Target, an allene oxide cyclase barrel-like domain-containing protein from Actinomycetes: MTDVLSTDLTTLAEALKSALGHGSTPTPDAPAVDVDPATGWLTLPELTERVLGGEGEITPVPRVGQVRRYHDEIHTVDGALVGRTEGRLEIVAERAADGHAFAVRTEHVRLYGELFVFSGVNDITAEFAGGWVSTPGVGVTGRYLGVSAVRRILMTPTPMVSRVVLSLCP

Starting design, a 65-residue minibinder: MEDFDEMSEELYEDFDEGIDEAVDIASDTLNDIQDDDDKFDDAVDRFNRIFQFIKLYIVYLYKLQ

Backbone model:
Amino acid sequence: MTDVLSTDLTTLAEALKSALGHGSTPTPDAPAVDVDPATGWLTLPELTERVLGGEGEITPVPRVGQVRRYHDEIHTVDGALVGRTEGRLEIVAERAADGHAFAVRTEHVRLYGELFVFSGVNDITAEFAGGWVSTPGVGVTGRYLGVSAVRRILMTPTPMVSRVVLSLCP
Amino acid sequence: MEDFDEMSEELYEDFDEGIDEAVDIASDTLNDIQDDDDKFDDAVDRFNRIFQFIKLYIVYLYKLQ
């Protein structure tokens, strides 16, 4: 590992931290939410996300360089359409110890009339094996502008269908 | 009244531009250290924090407009 790459990341993080200066000031008026008493995070009711289409493929045993773009619909458990996701996955590394494939995931999410952006590094092998993965994000409209968020995703046995949970960090 | 979809697309494009460089750096870094589990997992955590800082910075710049 080169010091130059580590320095670049640290420099970027420090510059952004300095520029931002403070946390968000949310105005919670979202649909029914649960407050996590351990963290203070606000969690929306669980939703269902269904892939409508996409381009590219990530094979069941993912390999570095695979890219998939997708667009999905988000529904309540009762079937009401409440959102959409436009996303991209790129497999970027394989962890040598166990062969797990890791991807960078970038998603633009419309949910309950608000917009969010999520991006992060996920263990895709764990996701394909039925594990929850989390992607951090931020609100970009309205009362959630600048509010930190986490989107959790669990693939289900039903093809192209996932359980998803959005949590907001005040 | 402004068109909600037009403003959203512009902000999304800024996120895509701002994140692309960090994605390349993350890919190179994780490949370089993939044989050391502790360093790899630590780097994943650090990149997730960096991605979050980038998003918040872009929002901050947007608020200044």

The binder's two helices lie across the target's strands, and the loop between them sits by target E94 and A96. Helix 2 also meets a target helix carrying L9, A13 and L16. All structures and binding outcomes here are computed predictions, with no affinity measurements behind them. Each candidate is compared with the template, the best design so far.

## Candidate 1

F4K, Q34K and K63M leave predicted affinity about the same. In the binder's loop, K34 keeps the backbone hydrogen bond with target A96 but loses the bond to target E94. K4 gives up packing on target L115 and T141, while M63 still meets target L145. The starting design remains the template.

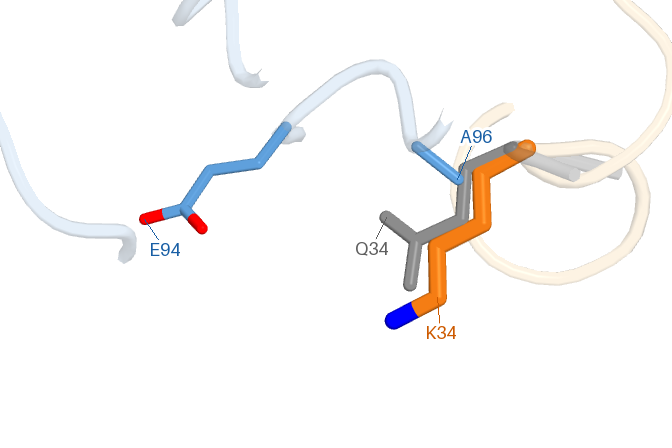
Q34K near target E94 and A96, with the old side chain gray, the new one orange and target residues blue. Only one of the repeated predictions is pictured each time, with dashes for its possible hydrogen bonds; a bond that most other predictions lack is treated as absent in the text.

## Candidate 2

With I25L, S27M and K55R, the design is predicted to bind worse. Position 25 has no steady contact, and M27 still rests on target V92. In helix 2, R55 adds a hydrogen bond to target P136, but binder Q52 stops packing on target P136 and G137. The bulkier arginine may crowd its neighbour.

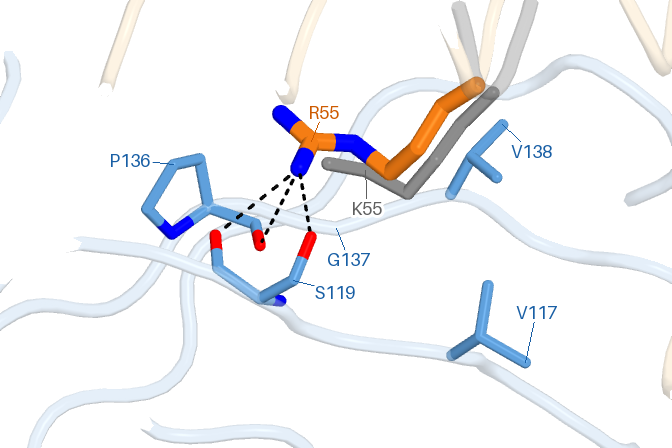
K55R with target V117, S119 and P136 to V138.

## Candidate 3

Predicted affinity is higher with I25V, D41N and R46K, and this candidate becomes the template. In helix 2, N41 replaces a salt bridge to target R95 with a hydrogen bond, while positions 25 and 46 make no steady contact. Binder Y12 gains a hydrogen bond to target V109. These contacts do not clearly explain the gain.

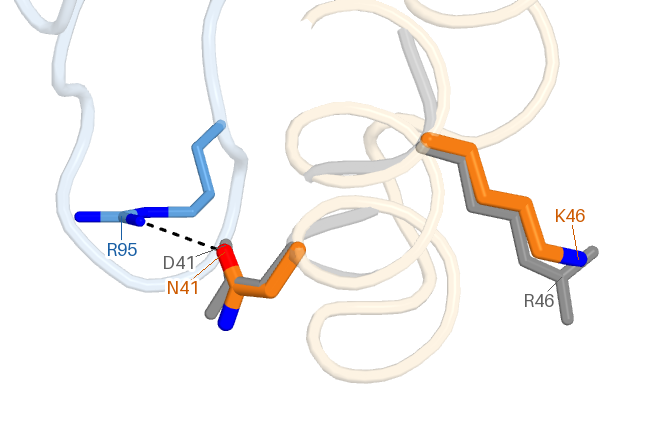
D41N and R46K with target R95.

## Candidate 4

D5L and K55E lower predicted affinity. Leucine cannot keep the salt bridge from binder D5 to target R110. The shorter, acidic E55 still bonds to the backbone of target S119 but loses that residue's side chain and target V117. Either loss could matter.

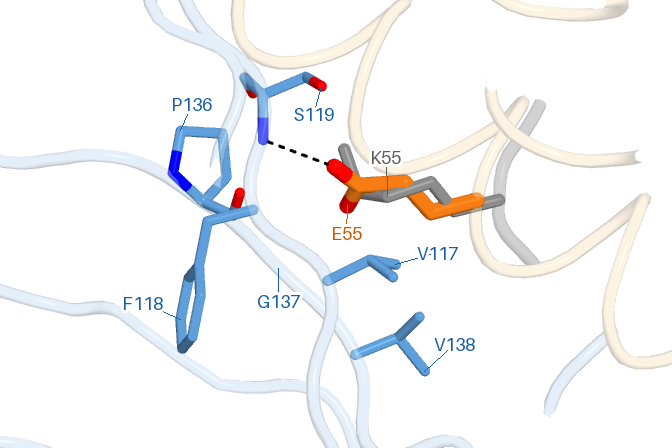
K55E with target V117 to S119 and P136 to V138.

## Candidate 5

The design carrying T29I, D42K and I50A is predicted to bind far worse. None of these positions has a steady target contact before or after. The pose shifts and binder Y12 loses its bond to target V109, but the cause of so large a drop is unclear.

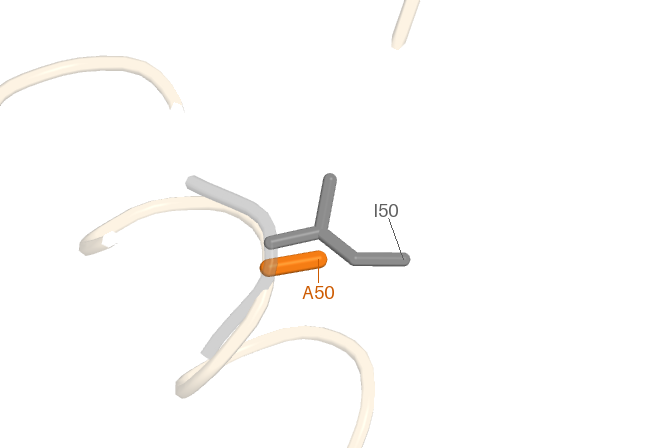
I50A, with no target residue close enough to draw.

## Candidate 6

I19Y, D42K and F47L raise predicted affinity, and all three enter the template. In helix 1, I19 only grazes target T106 and S119, whereas Y19 lies against target R88, V104, R105 and T106 and hydrogen-bonds to the backbone of target E90 and V104. A large ring with a hydroxyl plausibly suits this partly polar surface, though its effect is not isolated. L47 settles against target V121, K42 makes no steady contact, and in the shifted pose binder D16 forms a salt bridge with target R88.

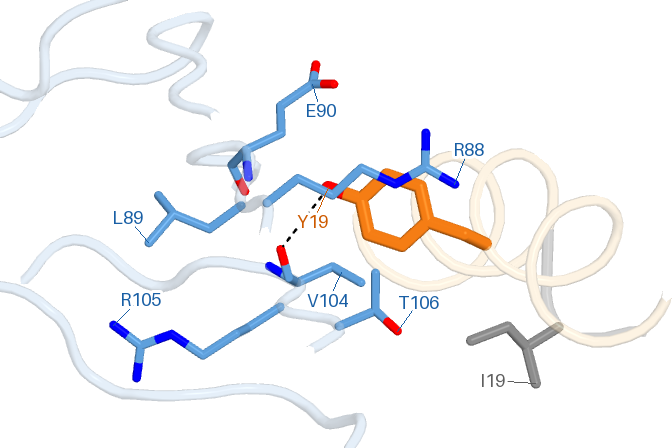
I19Y with target R88 to E90 and V104 to T106.

## Candidate 7

Predicted affinity is much lower after D16G, A22S and A26M. Glycine removes the salt bridge to target R88 and may destabilize helix 1. Neither S22 nor M26 improves on the alanines' light contacts around target V104, and the pose shifts.

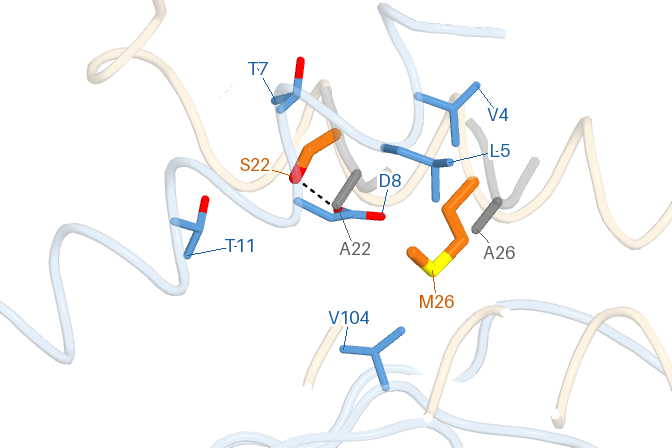
A26M and A22S with target V4, L5, T7, D8, T11 and V104.

## Candidate 8

F4L, S27A and K55E give a design predicted to bind worse. Position 4 moves from target R110 to T141, and A27 only brushes target V92. E55 keeps both bonds to target S119, but it and binder Q52 stop packing against target G137, which may contribute.

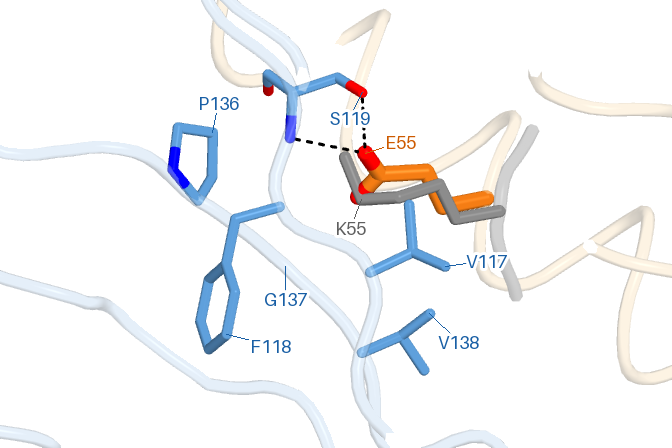
K55E beside target V117 to S119 and P136 to V138.

## Candidate 9

With Y12R and F51I, the design is predicted to bind better and becomes the template. In helix 1, R12 keeps target H108 but gives up target L115 and V117. In helix 2, I51 lies on target S119 and G120, whereas F51 meets target V121. The smaller side chain may fit this stretch of strand more closely. Binder K46 also gains a salt bridge with target D3, and binder Y57 meets target L16. Neither change can be credited alone.

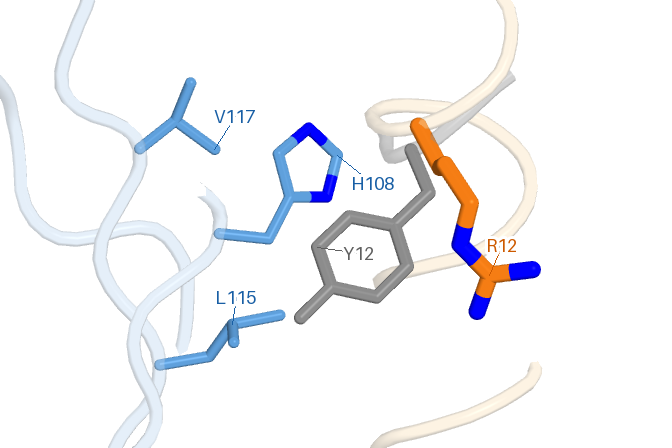
Y12R with target H108, L115 and V117.

## Candidate 10

D20E, I50A and I54E make little difference to predicted affinity and are not kept. The glutamates only skim target R88 and M1, respectively, and A50 meets target V4. Binder F4 gains packing while binder L11 and S27 lose it, so the effects may cancel.

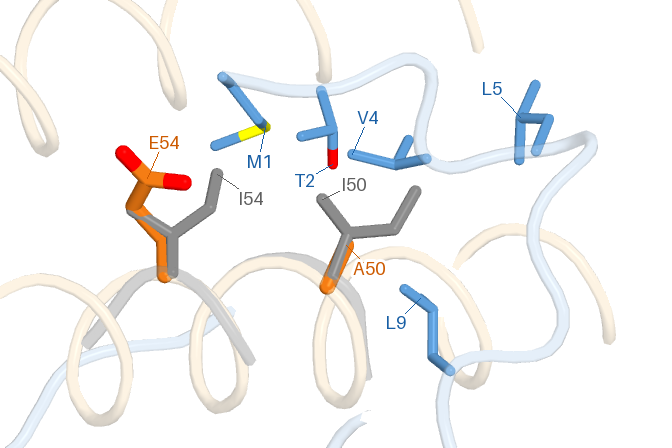
I50A and I54E with target M1, T2, V4, L5 and L9.

## Candidate 11

Predicted affinity is far lower with D35I, F40Y and I51L. Early in helix 2, Y40 retains target R95 and F102 but loses target A93 and E94, perhaps because its hydroxyl fits poorly. In the loop, I35 leaves target A96 and binder Q34 loses both hydrogen bonds. L51 also loses target S119.

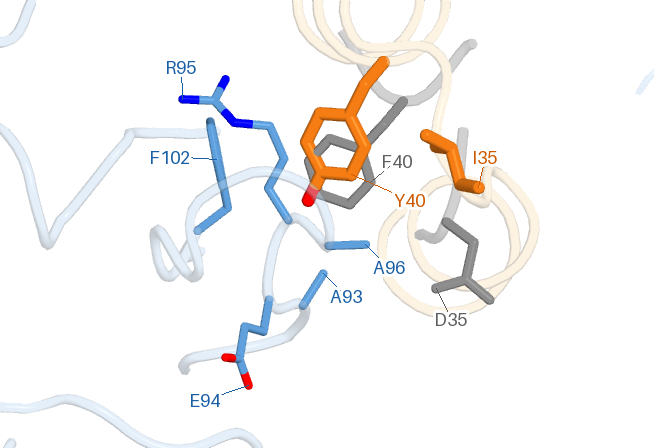
F40Y and D35I with target A93 to A96 and F102.

## Candidate 12

The design with T29I, Q34K and D35E is predicted to bind about as well as the template, which stays. K34 again loses target E94 but keeps the bond to target A96, which uses only backbone atoms. E35 remains marginal to the interface, and I29 has no steady partner.

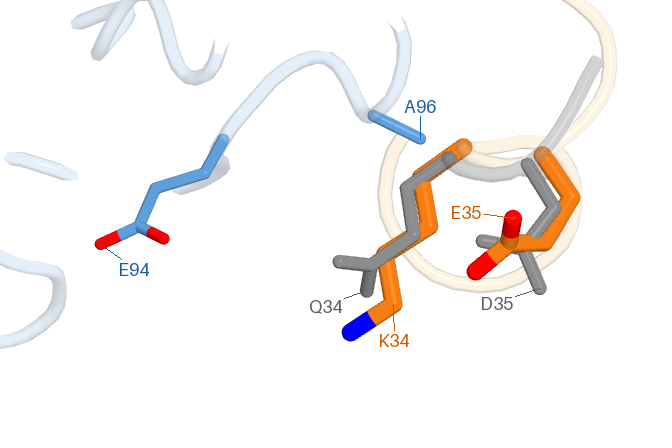
Q34K and D35E with target E94 and A96.

## Candidate 13

F4K, T29I and Q34K leave predicted affinity essentially unchanged. K4 loosens the contact with target T141, I29 stays out of contact, and K34 loses both loop hydrogen bonds. This suggests that neither F4 nor Q34 of the binder is essential.

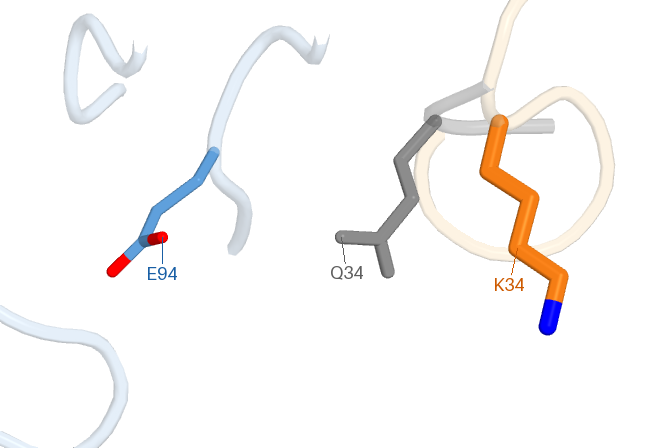
Q34K with target E94.

## Candidate 14

With Q34L, F40N and Y62W, the design is predicted to bind far worse. It cannot be placed reliably on the target, so its contacts are unknown. In the template, Q34 bonds to the target backbone, Y62 meets target L145, and F40 covers target A93 to R95 and F102. Replacing that broad ring with a small polar amide is a plausible cause.

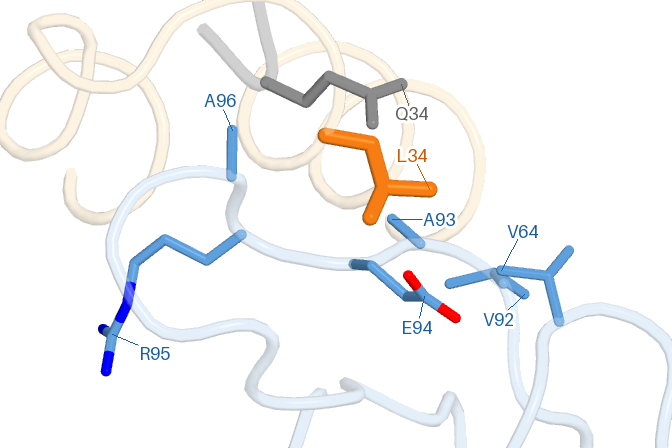
Q34L laid onto the template's pose, with target V64 and V92 to A96.

## Candidate 15

F4Y, K55R and Y57L sharply lower predicted affinity. R55 again reaches target P136, this time losing the bond to the side chain of target S119. The smaller L57 scarcely reaches target L16, and position 4 moves from target T141 to L115. The two losses along helix 2 may outweigh the new contacts.

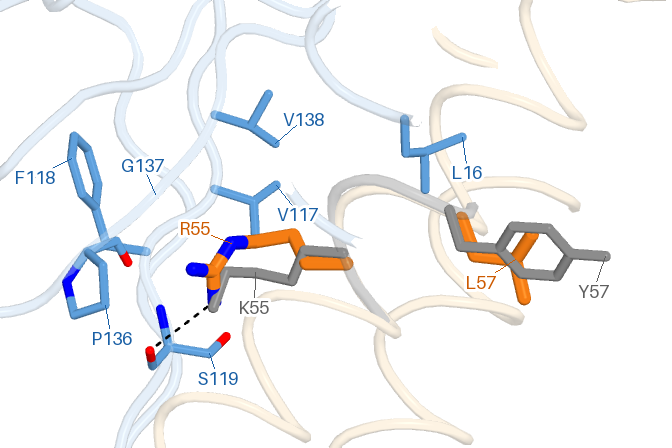
K55R and Y57L with target L16, V117 to S119 and P136 to V138.

## Candidate 16

Predicted affinity holds roughly steady with D37N and V59L, and the template stays. L59 keeps target V138 and L145 and adds target V140, suggesting room for a slightly larger aliphatic group. N37 keeps target A97 but loses target R95.

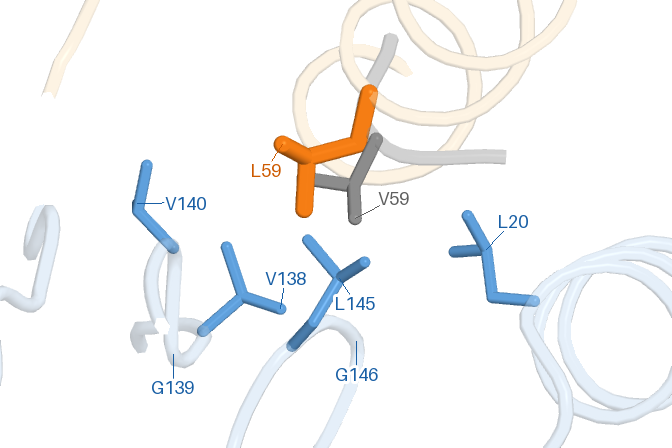
V59L with target L20, V138 to V140, L145 and G146.

## Candidate 17

I33V and D38E yield a design predicted to bind much worse. Neither position steadily touches the target before or after, so direct contacts offer no explanation. Elsewhere, binder L11 and F15 lose target V140 and binder Y19 loses target R105, hinting at an indirect effect on helix 1.

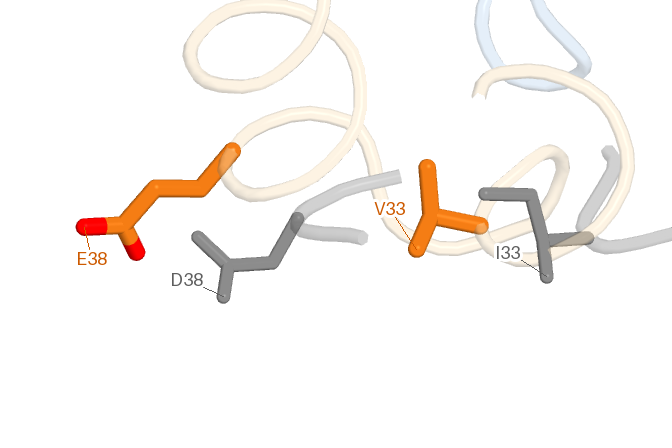
I33V and D38E, with no target residue near enough to show.

## Candidate 18

With Y19R, I51V and Q52M, predicted affinity is far lower. R19 loses target V104 and R105 and puts a positive charge beside target R88, which probably repels it. M52 lacks the amide that bonds to the backbone of target G137. V51 keeps the same partners as I51, and the pose shifts.

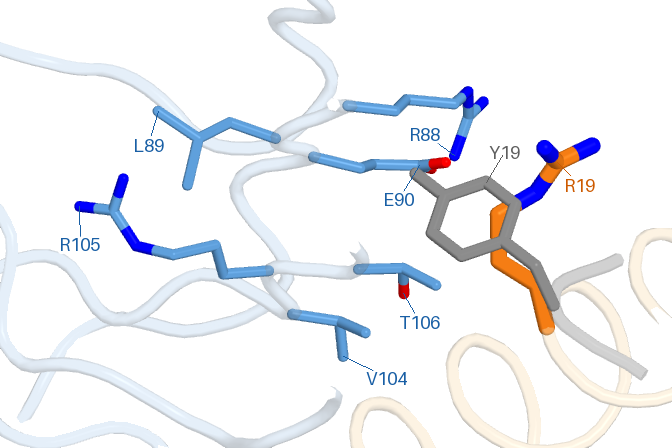
Y19R with target R88 to E90 and V104 to T106.

## Candidate 19

The design with D16E and V59F is predicted to bind far worse. The longer E16 pairs with target R69 instead of R88, and F59 leaves target V138 and L145 for V140. The pose shifts and helix 1 loses packing, suggesting that one or both side chains are too large.

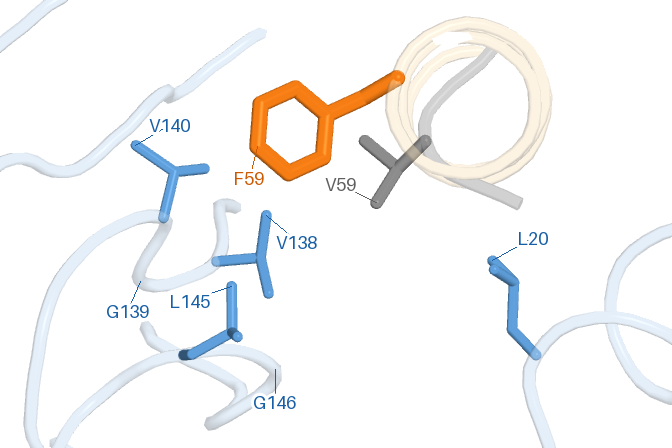
V59F with target L20, V138 to V140, L145 and G146.

## Final design

Candidate 9 is the best overall. It carries Y12R, I19Y, I25V, D41N, D42K, R46K, F47L and F51I, has a confidently modelled interface, and is predicted to bind far better than the starting design.

Its sequence: MEDFDEMSEELREDFDEGYDEAVDVASDTLNDIQDDDDKFNKAVDKLNRIIQFIKLYIVYLYKLQ

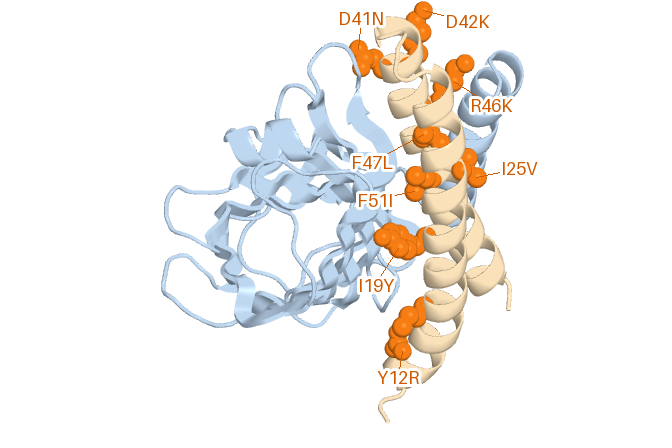
The final complex, with the target pale blue, the binder pale orange and side chains that differ from the start as orange spheres.

## What the predictions favor

Because every candidate combines changes, preferences at single positions are inferences. On helix 1, the predictions favor tyrosine at 19 against target R88 and V104 to T106, with aspartate at 16 pairing with target R88. Hydrophobic L11 and F15 of the binder cover target V140.

On helix 2, they favor phenylalanine at 40 by target F102 and aliphatic side chains at 47 and 51 over target S119 to V121. Glutamine at 52 and lysine at 55 supply hydrogen bonds to target G137 and S119, respectively. Aromatic residues at 53, 57 and 60 gather around target L16, and valine or leucine at 59 fits target V138 and L145. Binder positions 4 and 34 tolerate lysine.

The changes to avoid are those accompanying lower predicted affinity: arginine at 19, glycine or glutamate at 16, tyrosine or asparagine at 40, arginine or glutamate at 55, and phenylalanine at 59. Even conservative changes without target contacts, such as I33V with D38E, can carry a large predicted cost.